Nanobody variants against a DUF5062 family protein from Photobacterium damselae

Target, the DUF5062 family protein (possibly a single domain of it): MNKMKNEAKLIKKALELGFSYAKQQGYGDLDKSVPANYRVEIIYRMLVECKQITPLAVDQEDSIHMKHKLAIWISRLLPPEHELLQ

Starting binder, a nanobody of 121 residues: DVQLVESGGGLVQAGGSLRLSCAASGFTFSISTMYWGRQAPGKGREWVSDIGYDGSEIYYASSVKGRFTISRDNAKNTLYLQMNNLKPEDTALYYCVKWVHVGAGRFDAVWGQGTQVTVSS

Predicted starting complex, target first:
């Protein structure tokens, strides 16, 4: 698994968009109720449930791989010229 | 229906400043990620800046970074773009943009009507 350029910042942006999407889809205010150390997992699982990303293999379902999935997800949604994709 | 109405454009001398506003209605603005885009004459649409629903996760195009500032007032359902040190190449129709999920893992944008910014040399 190769890290992306700006991966940490991509993850933060992915979480921002993910919580915004969760609110718009009726999952409630997850950003207010989910502790910081569960934010990646909750957004990952919501995106899998909503068919926005494919699930990880069971033996790869850990924080590092979930974060990478979120970084890939947001990188496909951002404009190609976005600051984070430079 | 989503409505995005931009204002604050005009004719300005190079080096000048303008503040753009986007009044939003027909959706819950305070939970929506928002964008500014622009389109110069004879060119395609260009992403300028984006801001998270809570005012965090702010990013800028390299051509405007350090000169433009995006902000939002969720109580007033309004998105802002403060444009300083304007250059002739900033001449464009400026519009605010909202992402919408359109199914099948895709997002699309709803665009405002735009406000014209013209920078004279």
């Amino acid at each position: 698994m190769n890290k992306m350029k700006n991966e940490a910042k991509l993850i933060k942006k992915a979480l921002e968009l993910g919580f915004s999407y969760a609110k718009q889809q009726g999952y409630g205010d997850l950003d207010k109720s989910v502790p910081a150390n569960y934010r990646v997992e909750i957004i990952y699982r919501m995106l899998v449930e909503c068919k926005q990303i494919t699930p990880l293999a069971v033996d790869q379902e850990d924080s590092i791989h979930m974060k990478h999935k979120l970084a890939i997800w947001i990188s496909r949604l951002l404009p190609p010229e976005h600051e984070l994709l430079q | 229906d989503v409505q995005l109405v931009e204002s604050g454009g005009g004719l300005v001398q190079a080096g000048g400043s303008l503040r753009l506003s986007c009044a939003a209605s027909g959706f819950t603005f305070s939970i929506s990620t928002m964008y500014w885009g622009r389109q110069a004459p004879g060119k395609g649409r260009e992403w300028v800046s984006d801001i998270g629903y809570d005012g965090s996760e702010i990013y800028y195009a390299s051509s405007v970074k350090g000169r433009f500032t995006i902000s939002r007032d969720n109580a007033k359902n309004t998105l802002y773009l403060q444009m300083n040190n304007l250059k002739p190449e900033d001449t464009a129709l400026y519009y605010c943009v909202k992402w919408v999920h359109v199914g099948a893992g895709r997002f699309d944008a709803v665009w405002g009507q735009g406000t014209q910014v013209t920078v004279s040399s």

Residues are numbered sequentially along each chain, not by an antibody scheme. Every structure and every change in binding described here is computed, not measured.

The site is largely helical. One stretch of the target presents the charged Lys12, Lys13 and Glu16, followed by Leu17, Phe19, Ser20, Tyr21, Lys23 and Gln24. Another runs from Trp73 and Leu77 into a loop bearing His82 and Glu83. The starting binder sets CDR1 and CDR2 along the first stretch, while its CDR3 reaches target Tyr21, Gln52, Trp73 and Leu77. Framework residues join CDR2 against the target loop.

Trial 1 makes the mutation I31V in CDR1, where Ile31 rests against target Lys23 and Gln24 and has a backbone hydrogen bond to Ser20. The mutation leaves the predicted stability of the complex about the same. Valine keeps the hydrogen bond and the Lys23 contact but lets go of Gln24, and binder Trp47 loses its backbone bond to target Glu81. These losses appear to cost little, and the start remains the running best.

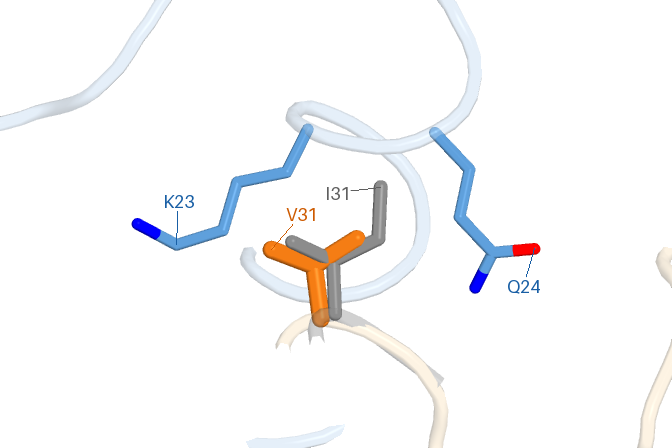
I31V beside target Lys23 and Gln24, with the old side chain in gray, the new one in orange and target residues in blue. Throughout, dashed lines are the polar contacts of just the one model drawn; some don't hold up in repeat predictions, and the text doesn't count them.

Trial 2 is T33K, at a CDR1 threonine that touches and hydrogen bonds to target Glu16. Following this mutation, predicted binding is greatly reduced. The variant cannot be placed reliably on the target, so its contacts are unknown. Lysine might seem a natural partner for glutamate, but there is probably too little room here for so long a side chain.

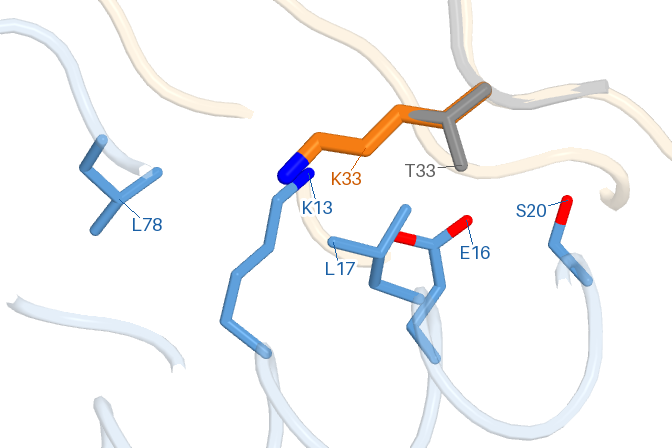
T33K laid onto the earlier design's pose, among target Lys13, Glu16, Leu17, Ser20 and Leu78.

Trial 3 turns to CDR2 with Y53R. Tyr53 lies across target Glu16, Phe19, Ser20, Lys23 and Asp31, with a hydrogen bond to Asp31 and a backbone bond to Glu16. All told, the variant is predicted to bind more weakly. Its position on the target is uncertain. Arginine may be a poor substitute for the broad aromatic face, and it would bring positive charge near target Lys23.

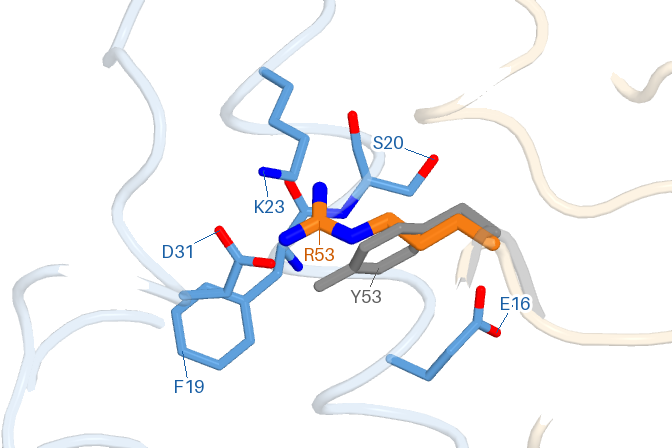
Y53R laid onto the earlier design's pose, with target Glu16, Phe19, Ser20, Lys23 and Asp31.

Trial 4, I31Y, returns to the isoleucine beside target Lys23 and Gln24. The variant is computed to have higher affinity and becomes the running best. Tyr31 keeps both contacts and the backbone bond to target Ser20. Elsewhere, binder Asp54 gains a salt bridge to target Lys32, binder Phe107 replaces His101 in packing against target Gln52, and binder Tyr53 loses its hydrogen bond to target Asp31. The ring may cover the long lysine and glutamine side chains more fully than isoleucine or valine, although the shifts elsewhere could also contribute.

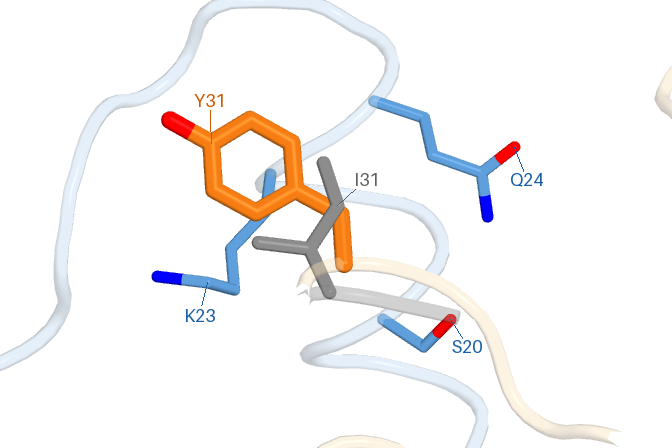
I31Y with target Ser20, Lys23 and Gln24.

Trial 5 makes W99Y in CDR3, where Trp99 leans on target Leu77. The mutation strongly destabilizes the modelled complex, and no dependable pose emerges. The leucine contact alone hardly explains so large an effect. Perhaps the larger indole fills space or supports the CDR3 loop in a way tyrosine cannot.

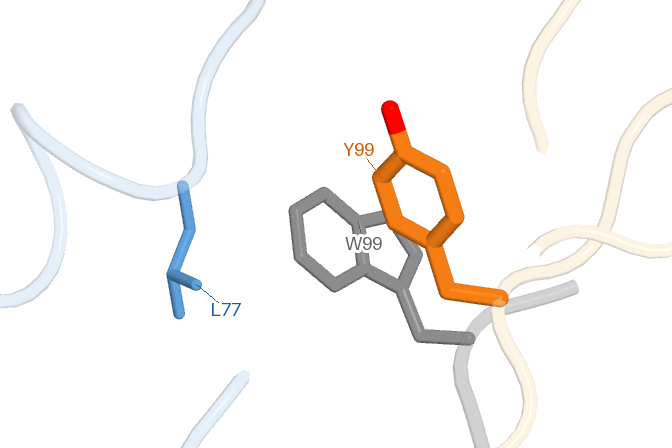
W99Y next to target Leu77.

Trial 6 is F107M, also in CDR3. In the running best, Phe107 sits against target Tyr21 and Gln52. Following the mutation, predicted binding is enhanced, and Met107 is carried forward with Tyr31. The methionine contacts target Leu17 and Leu77 instead. A flexible nonpolar side chain plausibly adapts to this hydrophobic patch better than a rigid ring does.

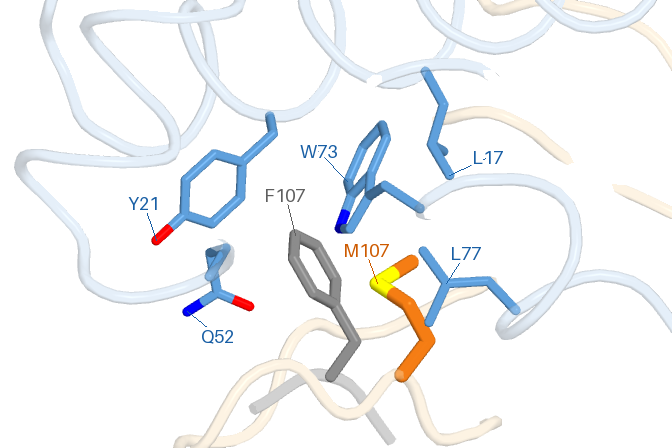
F107M among target Leu17, Tyr21, Gln52, Trp73 and Leu77.

Trial 7, E57D, shortens a CDR2 glutamate that touches target Lys12 and Glu16, forms a salt bridge with Lys12 and has a backbone bond to Lys13. Overall, the variant is expected to bind much more weakly. Asp57 keeps the backbone bond, but it leaves target Lys12, pairs with Lys13 and puts its carboxylate close to that of Glu16. Losing one methylene probably sacrifices reach while introducing repulsion between the two acids.

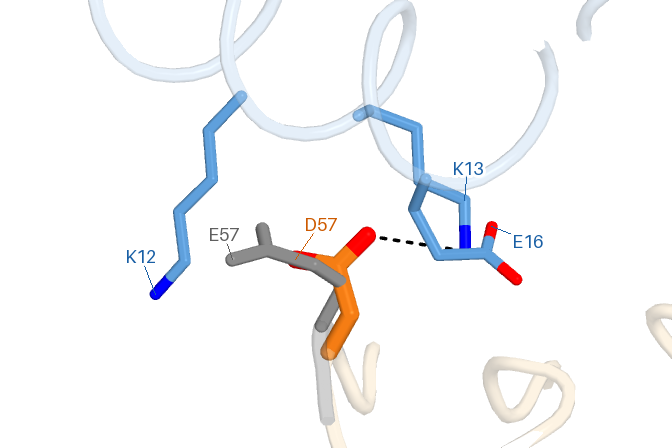
E57D with target Lys12, Lys13 and Glu16.

Trial 8 is S56R, at a CDR2 serine that only grazes target Glu16. The mutation is predicted to lower affinity sharply. Arg56 finds no lasting partner on the target, and binder Glu57 loses its backbone bond to target Lys13, although binder Tyr53 gains contact with target Asp31. The bulky arginine seems to disturb its own loop without earning a salt bridge in return.

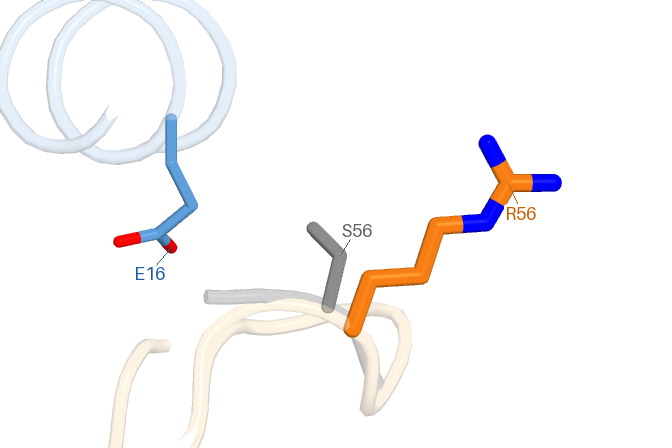
S56R near target Glu16.

Trial 9 makes Y59N. Tyr59, in CDR2, spans target Lys13 on the helix and His82, Glu83 and Leu84 on the loop. The computed result is a less stable complex. Asn59 hydrogen bonds to target Lys13 and Glu83 but stays packed only against His82. Binder Thr33 also loses a backbone bond to target Ser20, while binder Tyr53 picks up target Asp31. The new polar bonds apparently do not repay the loss of the ring's broad contact.

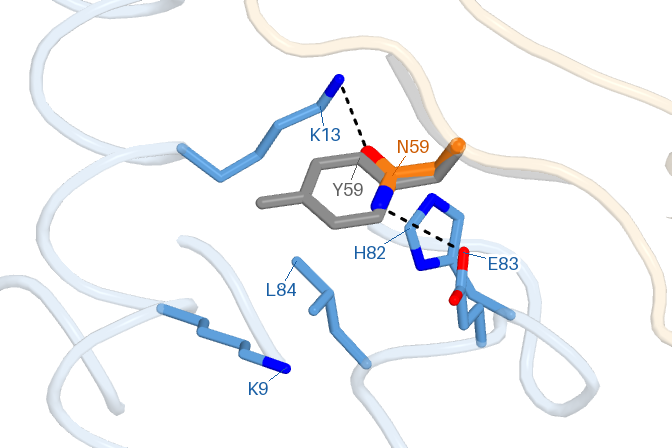
Y59N with target Lys9, Lys13, His82, Glu83 and Leu84.

Trial 10, G52S, adds a side chain to a CDR2 glycine in faint contact with target Lys13 and Glu16. With this mutation, modelled binding falls steeply, and the variant has no well-defined pose. The backbone may pass too close to the helix to admit even serine, or it may need a conformation that favors glycine.

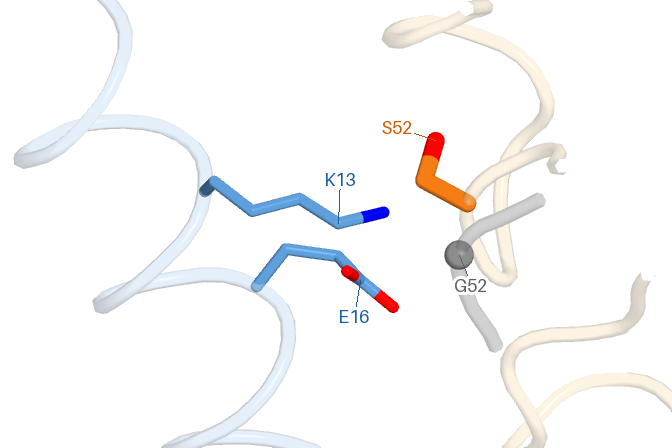
G52S beside target Lys13 and Glu16.

Trial 11 is D54Y, replacing the CDR2 aspartate that forms a salt bridge with target Lys32. On the whole, the variant is predicted to bind far more weakly. Its placement is too uncertain for contacts to be read. Loss of the charge pair is a likely cause, and fitting a large ring into this loop may add to the cost.

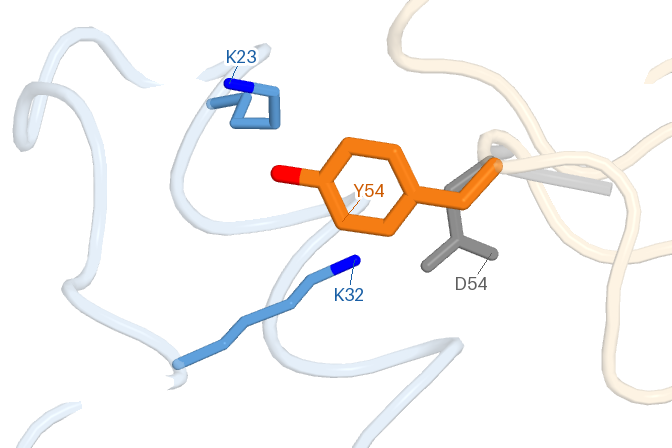
D54Y laid onto the earlier design's pose, with target Lys23 and Lys32.

Trial 12 makes S32R in CDR1, where the binder's Ser32 just brushes target Ser20 and Gln24. The variant has lower computed affinity. Arg32 lies against target Gln24 and hydrogen bonds to it, and binder His101 gains contact with target Leu17. However, binder Thr33 loses its backbone bond to target Ser20, and binder His101 and Gly105 lose their bonds to target Gln52. The local gain seems to be outweighed by displacement of CDR1 and CDR3.

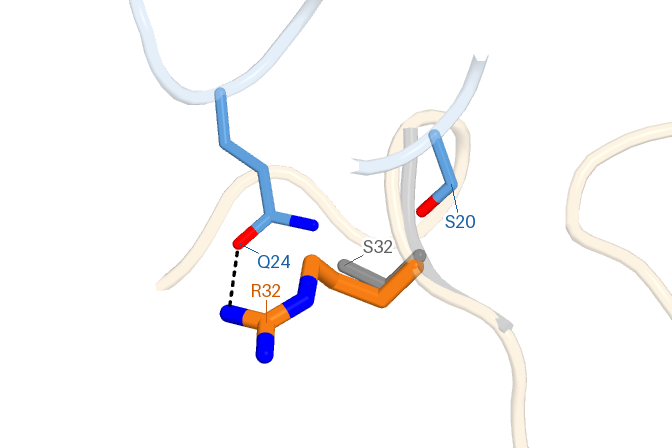
S32R with target Ser20 and Gln24.

Trial 13 is Y31K. Tyr31 at this point covers target Lys23 and Gln24, with backbone bonds to Ser20 and Gln24. The mutation is predicted to destabilize the complex severely, and it yields no trustworthy pose. Since isoleucine, valine and tyrosine are all accommodated, the likely problem is a positive charge beside target Lys23, compounded by loss of the ring.

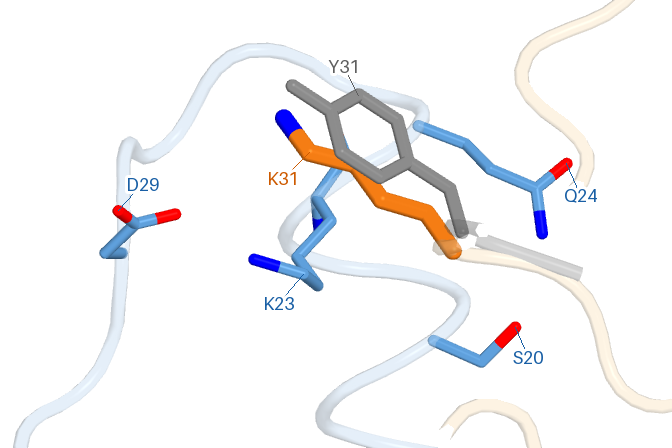
Y31K laid onto the earlier design's pose, with target Ser20, Lys23, Gln24 and Asp29.

Trial 14, G103T, changes a CDR3 glycine that has no consistent contact with the target. Following the mutation, predicted binding is enhanced, and Thr103 joins Tyr31 and Met107 in the running best. The threonine makes no consistent contact either, but its neighbors rearrange. Binder Val100 now meets target Leu17 and forms a backbone bond to Gln24, and binder Val102 settles against target Tyr21. Binder His101 gives up target Tyr21 and Gln52, and binder Tyr31 no longer packs against target Gln24. The benefit is probably indirect, with a branched residue steering the loop toward a shape that presents the valines.

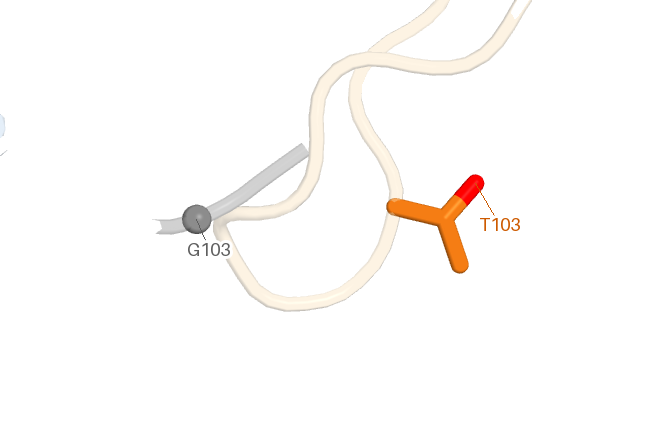
G103T with the old binder laid onto the new pose, and no target residue close enough to be drawn.

Trial 15 is T33S. Thr33 now touches target Glu16 and Leu17, hydrogen bonds to Glu16 and has a backbone bond to Ser20. All told, the variant is expected to bind about as well as the running best, which keeps threonine. Serine retains both bonds and loses the packing. Taken with the lysine result, this suggests that small size and a hydroxyl matter more here than the methyl group.

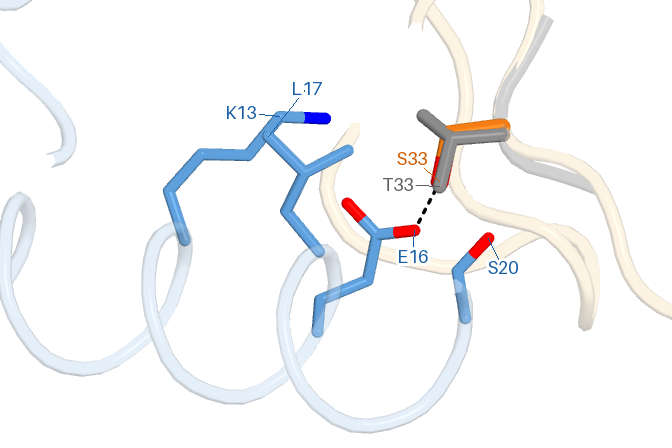
T33S among target Lys13, Glu16, Leu17 and Ser20.

Trial 16, Y59V, revisits the tyrosine spanning target Lys13, His82, Glu83 and Leu84. The variant's predicted affinity is much lower. Val59 reaches only target His82 and Glu83, and Glu83 loses both its backbone bond with binder Tyr60 and its salt bridge with binder Lys65. New contacts from binder Tyr31, Trp47 and Trp99 do not compensate. Valine offers neither the reach of tyrosine nor the hydrogen bonds of asparagine, which may explain the size of the loss.

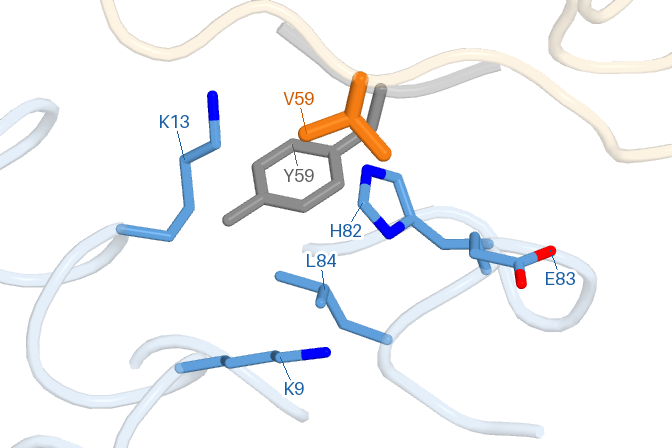
Y59V with target Lys9, Lys13, His82, Glu83 and Leu84.

Trial 17 makes E57M. In the running best, Glu57 lies against target Lys12 and Glu16 and has a backbone bond to Lys13. The mutation destabilizes the modelled complex. Met57 keeps these contacts and also packs against target Lys13, which binder Tyr59 ceases to touch. The contacts explain this only partly. Methionine preserves the reach that aspartate lacks, but it probably misses the attraction of a negative charge to the nearby target lysines.

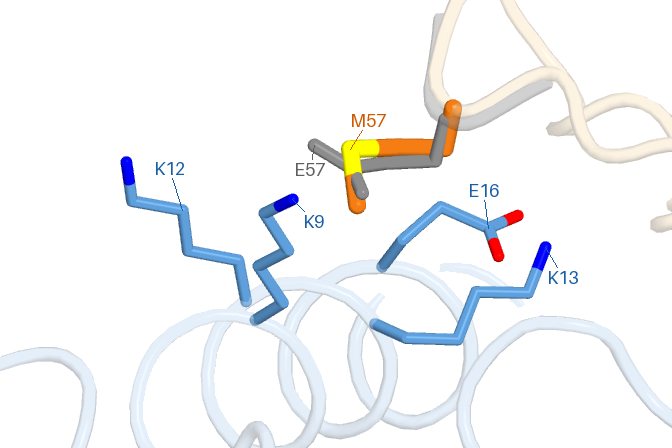
E57M with target Lys9, Lys12, Lys13 and Glu16.

The best design overall carries I31Y, F107M and G103T. It is predicted to bind far better than the start, and its interface is modelled with confidence.

Its sequence: DVQLVESGGGLVQAGGSLRLSCAASGFTFSYSTMYWGRQAPGKGREWVSDIGYDGSEIYYASSVKGRFTISRDNAKNTLYLQMNNLKPEDTALYYCVKWVHVTAGRMDAVWGQGTQVTVSS

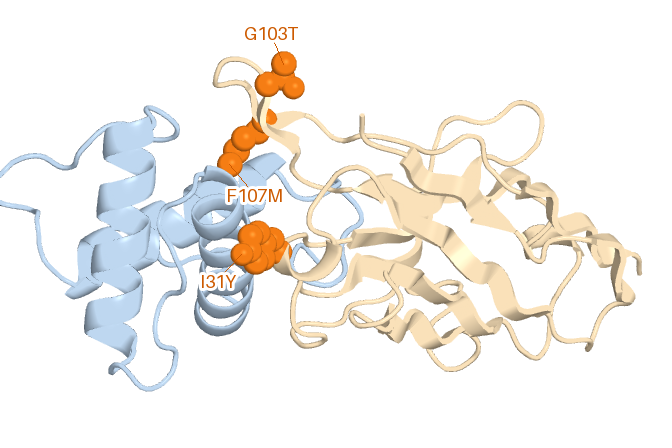
The whole final complex, with the target in pale blue, the binder in pale orange and the side chains that differ from the start as orange spheres.

Against this target, the predictions favor a binder that lays aromatic rings along the site and keeps small residues between them. Tyrosine is preferred at binder position 31 against target Lys23, at 53 across the helix from Glu16 to Lys23, and at 59 between Lys13 and the His82 loop. Binder position 33 suits threonine or serine bonded to target Glu16, while 52 is best left as glycine and 32 and 56 as serine. Near the target lysines, the favored binder residues are acidic: aspartate at 54 and the longer glutamate at 57. Binder Trp47, Asp50, Tyr60, Lys65 and Lys98 also take part in the modelled interface, although no trial changes them.

In CDR3, the predictions favor nonpolar contact around target Leu17 and Tyr21, with tryptophan at binder position 99, threonine at 103 apparently positioning Val100 and Val102, and methionine at 107, which ends up against target Tyr21, Gln52 and Trp73. They disfavor lysine or arginine at every CDR1 and CDR2 position where one is tried, even beside target Glu16. They also weigh against shrinking binder Trp99 or Tyr59, removing the charge at 54 or 57, and shortening the acid at 57.